Researcher: The target is the Mut7-C RNAse domain-containing protein from Nitratifractor.

Target sequence: MDGILSEKSLMRDDRVSRAKPAFIADAHLGKLARHLRFGGWDTLYFPSIADGELLNLARIQERILLTRDRGIHLGKGVRLHRLEAEELLPALIELAETFDLADTYDPFTRCMVCNTELQPIEADAVRGKVPPLVSRHFHTFKTCPHCQRIYWPGDHYQRMLEEWKEIFTQVQNK

Starting nanobody, numbered sequentially along the chain: QVQLVESGGGLVQAGGSLRLSCAASGSISNFYSVGWYRQAPGKQRELVAAILSSGRTNYADSVKGRFTLSRDNAKNTVYLQMNSLKPEDTAVYYCNVVRFGSYWGQGTQVTVSS

A model of the two together, with the target as the first chain:
Amino acid sequence: MDGILSEKSLMRDDRVSRAKPAFIADAHLGKLARHLRFGGWDTLYFPSIADGELLNLARIQERILLTRDRGIHLGKGVRLHRLEAEELLPALIELAETFDLADTYDPFTRCMVCNTELQPIEADAVRGKVPPLVSRHFHTFKTCPHCQRIYWPGDHYQRMLEEWKEIFTQVQNK
Amino acid sequence: QVQLVESGGGLVQAGGSLRLSCAASGSISNFYSVGWYRQAPGKQRELVAAILSSGRTNYADSVKGRFTLSRDNAKNTVYLQMNSLKPEDTAVYYCNVVRFGSYWGQGTQVTVSS
Repeated sequence: MDGILSEKSLMRDDRVSRAKPAFIADAHLGKLARHLRFGGWDTLYFPSIADGELLNLARIQERILLTRDRGIHLGKGVRLHRLEAEELLPALIELAETFDLADTYDPFTRCMVCNTELQPIEADAVRGKVPPLVSRHFHTFKTCPHCQRIYWPGDHYQRMLEEWKEIFTQVQNK
Repeated sequence: QVQLVESGGGLVQAGGSLRLSCAASGSISNFYSVGWYRQAPGKQRELVAAILSSGRTNYADSVKGRFTLSRDNAKNTVYLQMNSLKPEDTAVYYCNVVRFGSYWGQGTQVTVSS
């Protein structure tokens, strides 16, 4: 884990409430939403949703709407970010710069699949629920209370950490 | 999955009242939002009222002061009290819950005669 980013994440009472963004992603942005969830940002995503519903949800839930759709017009009180980047990594860099994501980065805290906050689970309680190799080699586990998915700092997690480290490096080198 | 069943629609004269109910098959605690939309013939579905997870309630301008949204978490039920009904309130009313997805009921017809 990146100690500097983790420490910054832990200091987020009042400023995080105003500065920590929450998102809702357009129907084709599912992979983007999962990467944002990995970084700890509350991100709604629905594979199929009408533009009117999407706008209403963004407004009433005070979320930033992420879209590439040029045909969406701002309604009253909707915060919208229209992505310039076509590819995943450039889009994440664009968002990290626009919303200062390094300031609120908090990985290993949110389910990538269902957007629910993760809870710690004792290593003894994961026995029989993960492959034996995983339960023998890892000691830190979290679970999603909604979908029961178990997370641990394996190879996928490490690749996501390295990806976000590169994203933040690119933002700083501008 | 969340199943939603609306009830309480019907025919009412202008100036009258109706109370819509939406029974959810699961807990309505910890939803991102819960509320009501409506769709009149030939028009797009529009937000009527929603309660956010914060407890804040959002109303469409056209219904403010006349409609009241409430919920009973113990019964997993959302209510829309509709007073001072007008013919332009005629529509199919849909219960909507946003949690892990966006879930909709089948709709209930409200018809307001002049």

Modeller: All the structures and effects discussed here are computed by a structural model, so they are plausible but have not been measured.

Researcher: The first mutant combines A50L in the binder's CDR2 with S102W in CDR3. How does it compare with the starting design as the reference?

Modeller: Predicted affinity is lower. Both edits replace a small side chain with a larger hydrophobic one, but neither the reference nor the mutant can be placed reliably on the target. There are no contacts to explain the drop or to assign it to either edit.

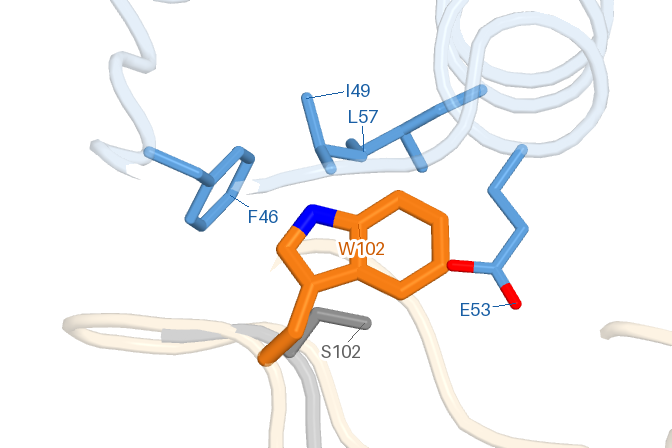
The S102W edit near target Phe46, Ile49, Glu53 and Leu57, with the old side chain in gray, the new one in orange and the target's residues in blue. Only one of the repeated predictions is pictured each time, with dashes for its possible hydrogen bonds; some don't hold up in repeat predictions, and the text doesn't count them.

Researcher: What about R56Y, in CDR2?

Modeller: It lowers predicted affinity. A flexible, positively charged side chain becomes a neutral aromatic one, but the binding mode remains uncertain, so the cause is unclear.

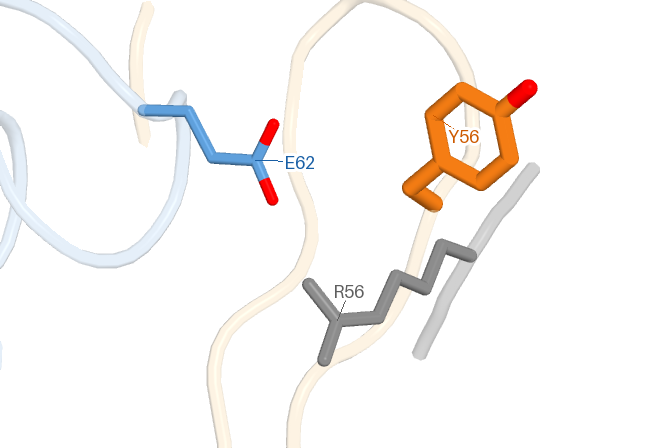
The R56Y edit, shown with target Glu62.

Researcher: And F100S, in CDR3?

Modeller: Predicted affinity falls here too. Serine removes an aromatic ring and the surface it could bury, although without a dependable pose I can't tie that to any target residue.

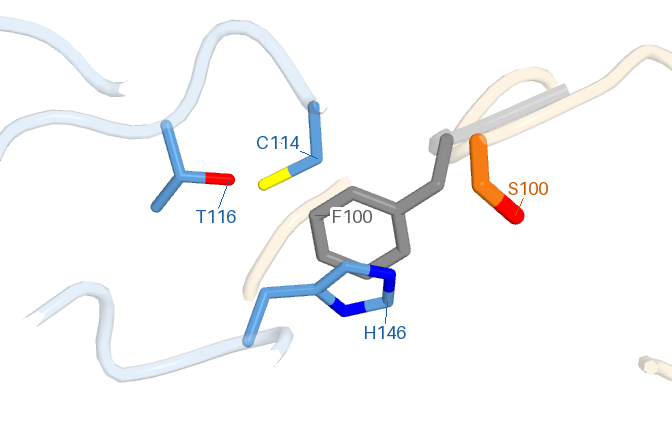
The F100S edit, shown with target Cys114, Thr116 and His146.

Researcher: What happens with R99T and F100H together in CDR3?

Modeller: Predicted affinity is higher, and this mutant becomes the reference. The nanobody now has a well-defined position on the target. Its His100 rests against target Cys114 and His146 and forms hydrogen bonds to Thr116 and His146, all in loops. Histidine keeps a flat ring while adding nitrogens that can hydrogen bond, which plausibly suits this partly polar patch. The binder's Thr99 makes no consistent contact, but removing the arginine could matter indirectly, so the credit belongs to the pair.

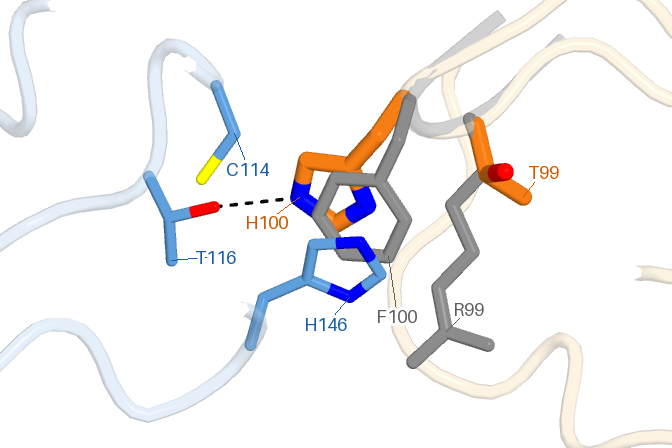
The F100H and R99T edits, shown with target Cys114, Thr116 and His146.

Researcher: With those in place, what does S102L do in CDR3?

Modeller: It gives a much higher predicted affinity and is carried forward. The binder's Ser102 hydrogen bonds to target Glu53, whereas leucine lies against target Phe46 and Ile49. Covering those hydrophobic side chains is probably worth more than the serine's bond. Glu53 also finds another partner, in a salt bridge with the binder's framework Arg45. In CDR1, Ser33 gains a hydrogen bond to target Gln61 while the Tyr32 backbone loses one. The earlier tryptophan at 102 came with another edit and a different reference, so it says little about how much bulk fits here.

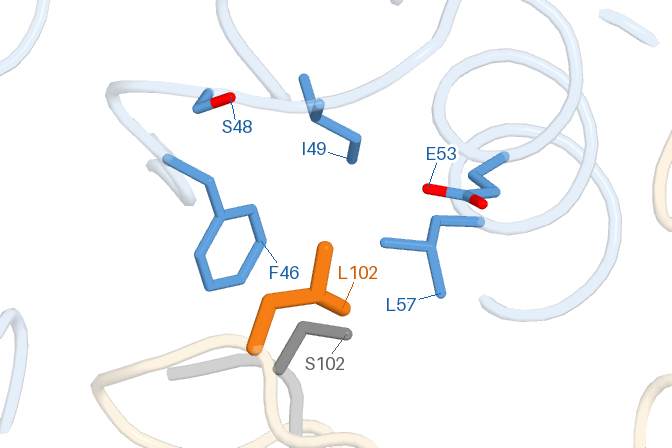
The S102L edit, shown with target Phe46, Ser48, Ile49, Glu53 and Leu57.

Researcher: How does Y32D in CDR1 fare alongside R56W in CDR2?

Modeller: Predicted affinity is far lower, and the model no longer settles on a pose. In the reference, the binder's Tyr32 leans on target Leu44 and hydrogen bonds to Asn115, while its Arg56 only grazes target Ile60 and Glu62. Aspartate lacks the ring and would bring a negative charge near target Asp42. That is a plausible cost, but the bulky tryptophan may also contribute.

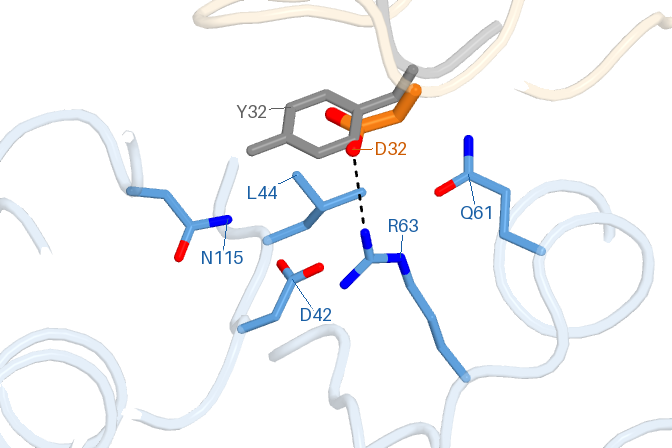
The Y32D edit, shown with target Asp42, Leu44, Gln61, Arg63 and Asn115.

Researcher: What about V98F, in CDR3?

Modeller: There is a large drop in predicted affinity. The binder's Val98 nestles against target Phe46 and Leu57, and with phenylalanine the complex has no reliable arrangement. Both side chains are hydrophobic, so the likely problem is fit: the space seems to take a compact branched group but not a ring.

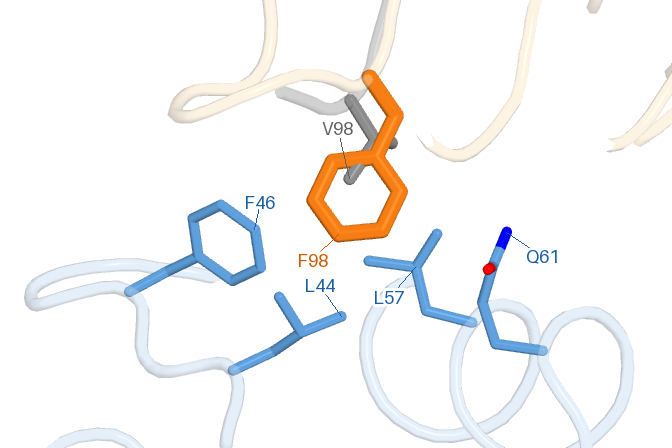
The V98F edit, shown with target Leu44, Phe46, Leu57 and Gln61.

Researcher: And R56K, in CDR2?

Modeller: Predicted affinity is about the same, so the reference keeps its arginine. Lysine turns a glancing contact with target Ile60 and Glu62 into a salt bridge with Glu62. A charge pair at the edge of an interface competes with water, which may be why it brings no clear gain.

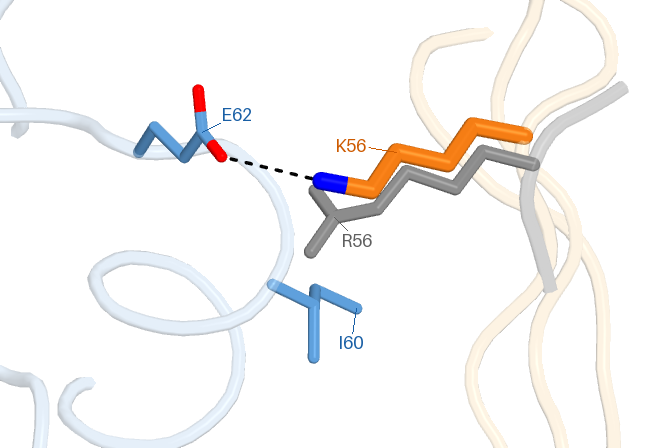
The R56K edit, shown with target Ile60 and Glu62.

Researcher: What comes of pairing L52Y in CDR2 with G101I in CDR3?

Modeller: The pair makes predicted affinity much lower and leaves the pose uncertain. In the reference, the binder's Leu52 sits against Ile60 and Gln61 on a target helix, and its Gly101 just brushes target Phe46. Tyrosine might crowd the helix, or isoleucine might restrict a loop that relies on glycine's flexibility. This mutant can't separate the two.

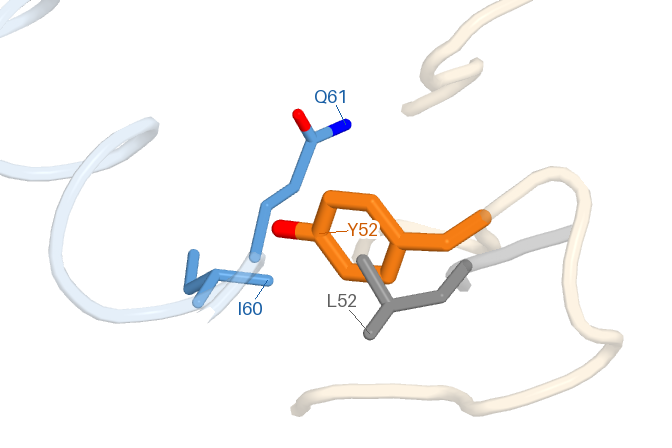
The L52Y edit, shown with target Ile60 and Gln61.

Researcher: What does Y32N do in CDR1?

Modeller: It lowers predicted affinity. Asparagine makes only faint contact with target Leu44, Gln61 and Arg63, giving up the tyrosine's packing against Leu44 and its hydrogen bond to Asn115. It can form hydrogen bonds, but appears too short to do the same job.

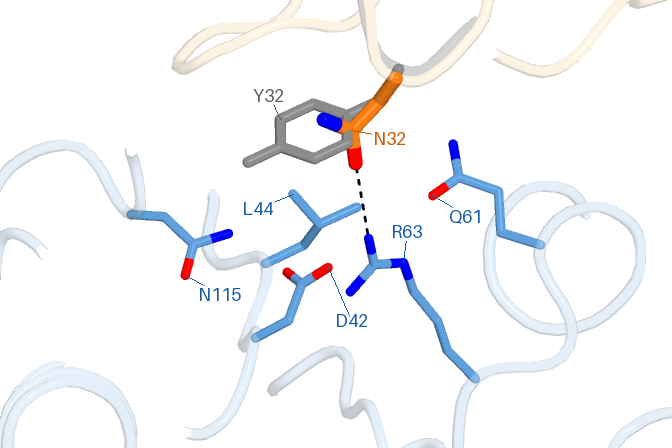
The Y32N edit, shown with target Asp42, Leu44, Gln61, Arg63 and Asn115.

Researcher: And Y32R at the same position?

Modeller: Predicted affinity is again lower. Arginine does keep contact with target Leu44, hydrogen bonds to the Asn115 backbone and adds a salt bridge with Asp42. However, it also puts a positive charge close to target Arg63 and Arg110, and that repulsion may outweigh the new attraction. A nearby acid is only part of the charge environment.

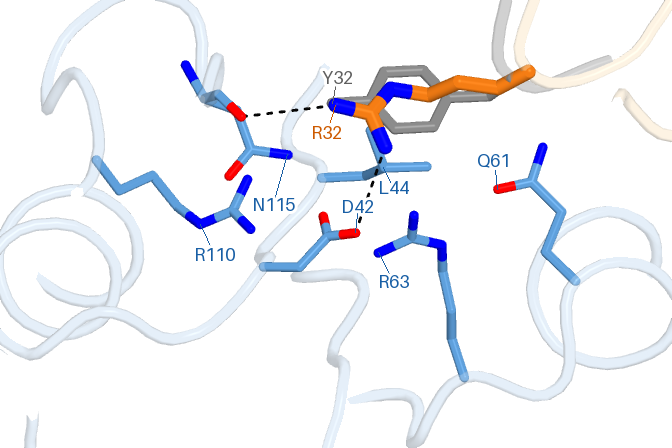
The Y32R edit, shown with target Asp42, Leu44, Gln61, Arg63, Arg110 and Asn115.

Researcher: How about Y32K in CDR1 with R56Y in CDR2?

Modeller: Predicted affinity falls a long way. The binder's Lys32 forms a salt bridge with target Asp42, but sits near the like charge of Arg63 and loses the contacts with Leu44 and Asn115. Its Tyr56 keeps no stable contact where arginine had a light one. R56Y alone was unfavorable in the starting design, so both edits may share in the loss.

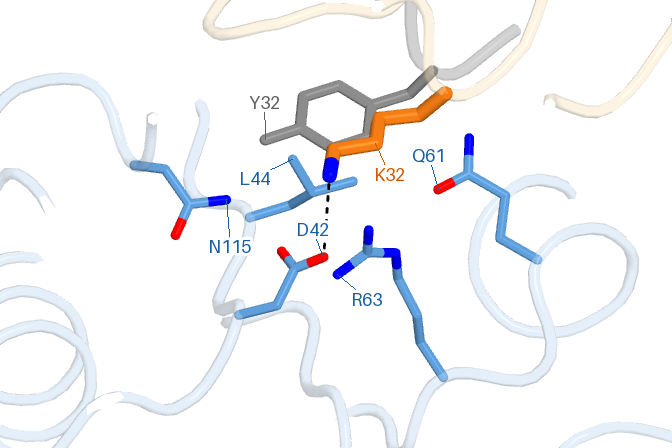
The Y32K edit, shown with target Asp42, Leu44, Gln61, Arg63 and Asn115.

Researcher: What is the effect of S33N, in CDR1?

Modeller: Predicted affinity is much lower. The binder's Ser33 hydrogen bonds to target Gln61, and with asparagine no trustworthy pose remains. Perhaps its amide, held close to the backbone, can't adopt a suitable geometry, but there are no new contacts to confirm that.

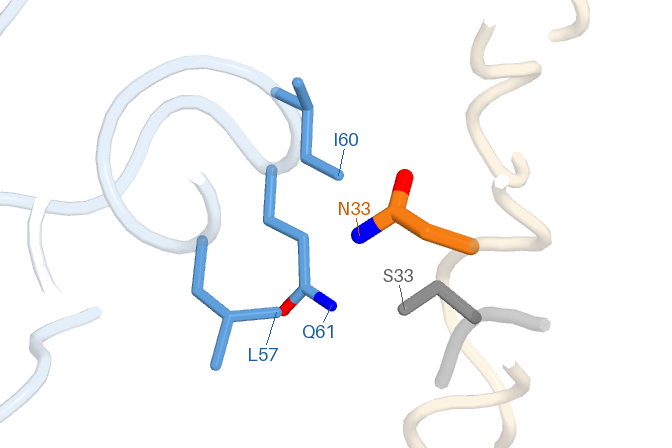
The S33N edit, shown with target Leu57, Ile60 and Gln61.

Researcher: And S33Q?

Modeller: This one has higher predicted affinity and becomes the reference. The binder's Gln33 keeps the hydrogen bond to target Gln61 and adds packing against Leu57. Glutamine has one more methylene than asparagine, which probably lets it lie along the leucine and still aim its amide well. Elsewhere in the binder, the Tyr32 backbone regains its hydrogen bond to Gln61, and framework Tyr37 now rests against target Glu53 and hydrogen bonds to Asn56.

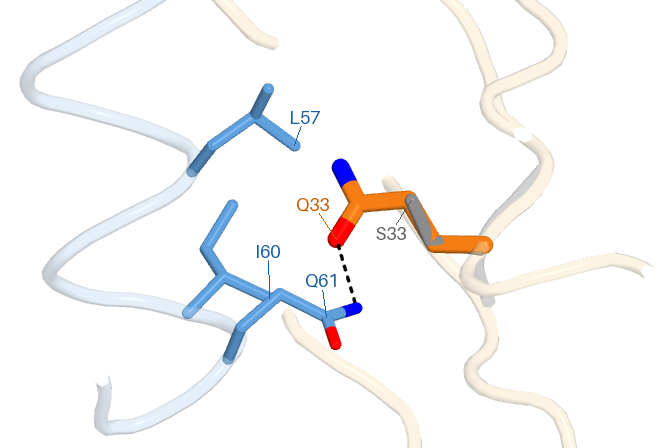
The S33Q edit, shown with target Leu57, Ile60 and Gln61.

Researcher: Next to that glutamine, what does Y32H do?

Modeller: Predicted affinity goes down. Histidine preserves the contact with target Leu44, but both the hydrogen bond to Asn115 and the backbone bond to Gln61 disappear. The binder's Gln33 also loses its packing against Leu57. A ring alone seems insufficient without the reach of tyrosine's hydroxyl.

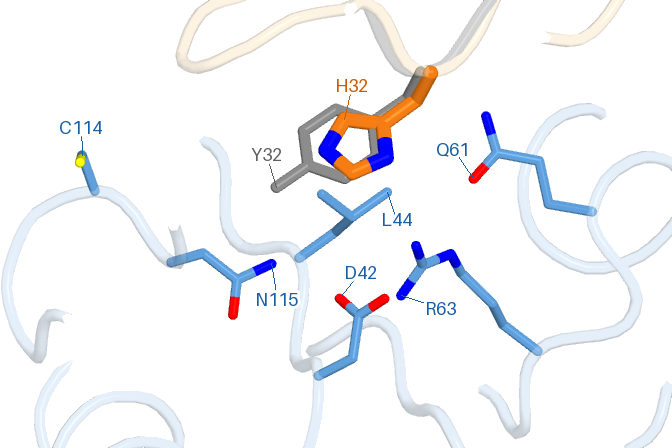
The Y32H edit, shown with target Asp42, Leu44, Gln61, Arg63, Cys114 and Asn115.

Researcher: And Y32A?

Modeller: Alanine gives a lower predicted affinity. Only a slight touch on target Gln61 remains of the tyrosine's contacts, and the binder's Gln33 again comes away from Leu57. This suggests that Tyr32 helps position its neighbor as well as making contacts of its own.

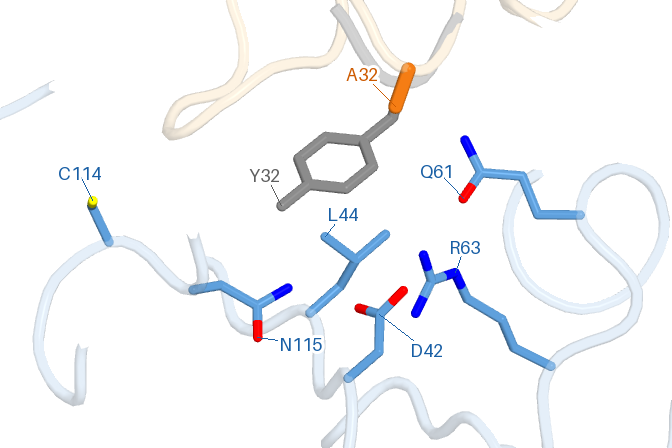
The Y32A edit, shown with target Asp42, Leu44, Gln61, Arg63, Cys114 and Asn115.

Researcher: What about G101R, in CDR3?

Modeller: Predicted affinity is essentially unchanged, and the reference keeps its glycine. Either residue only skims target Phe46, so the long side chain probably points toward solvent. Glycine is apparently not required here. That casts some suspicion on L52Y in the earlier pair, though isoleucine branches near the backbone and could behave differently from arginine.

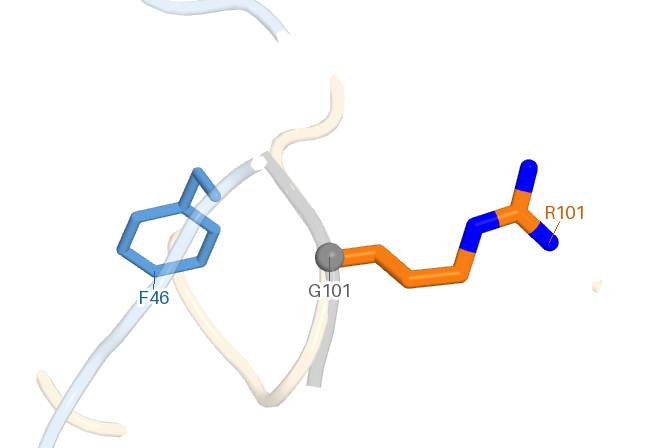
The G101R edit, shown with target Phe46.

Researcher: Which design is best overall?

Modeller: The one carrying S33Q, R99T, F100H and S102L. Its predicted affinity is far higher than the starting design's, and its interface is modelled with confidence.

Final sequence: QVQLVESGGGLVQAGGSLRLSCAASGSISNFYQVGWYRQAPGKQRELVAAILSSGRTNYADSVKGRFTLSRDNAKNTVYLQMNSLKPEDTAVYYCNVVTHGLYWGQGTQVTVSS

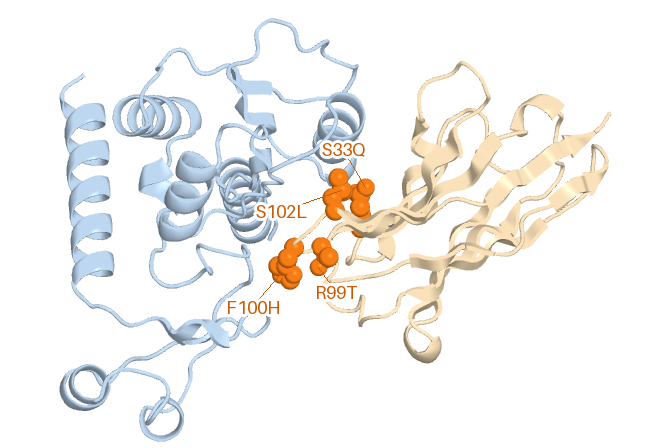
The whole final complex, with the target in pale blue, the binder in pale orange and the side chains that differ from the start as orange spheres.

Researcher: So what does this target want from a binder?

Modeller: The predictions favor well-fitted aliphatic side chains on its hydrophobic patch: the binder's Val98 against target Phe46 and Leu57, and Leu102 against Phe46 and Ile49. Beside that, they favor residues that both pack and hydrogen bond. The binder's Tyr32 spans target Leu44 and Asn115, Gln33 spans Leu57 and Gln61, and His100, which arrived together with Thr99, meets Cys114, Thr116 and His146.

The target's helix adds further support. The binder's Leu47, Leu52 and Asn58 gather around target Ile60, and its Arg56 hydrogen bonds to that residue's backbone. The binder's Tyr37 and Trp104 lie against target Glu53, with Tyr37 also bonding to Asn56. Most of these supporting positions were never varied.

On the binder, the predictions argue against phenylalanine at 98, asparagine at 33 and replacing Tyr32 with a smaller or charged residue. Aromatic residues at 52 and 56 also look risky, though that evidence comes mostly from paired edits. Lysine at 56 and arginine at 101 are tolerated without a predicted gain, and a new salt bridge alone is no reason to expect tighter binding.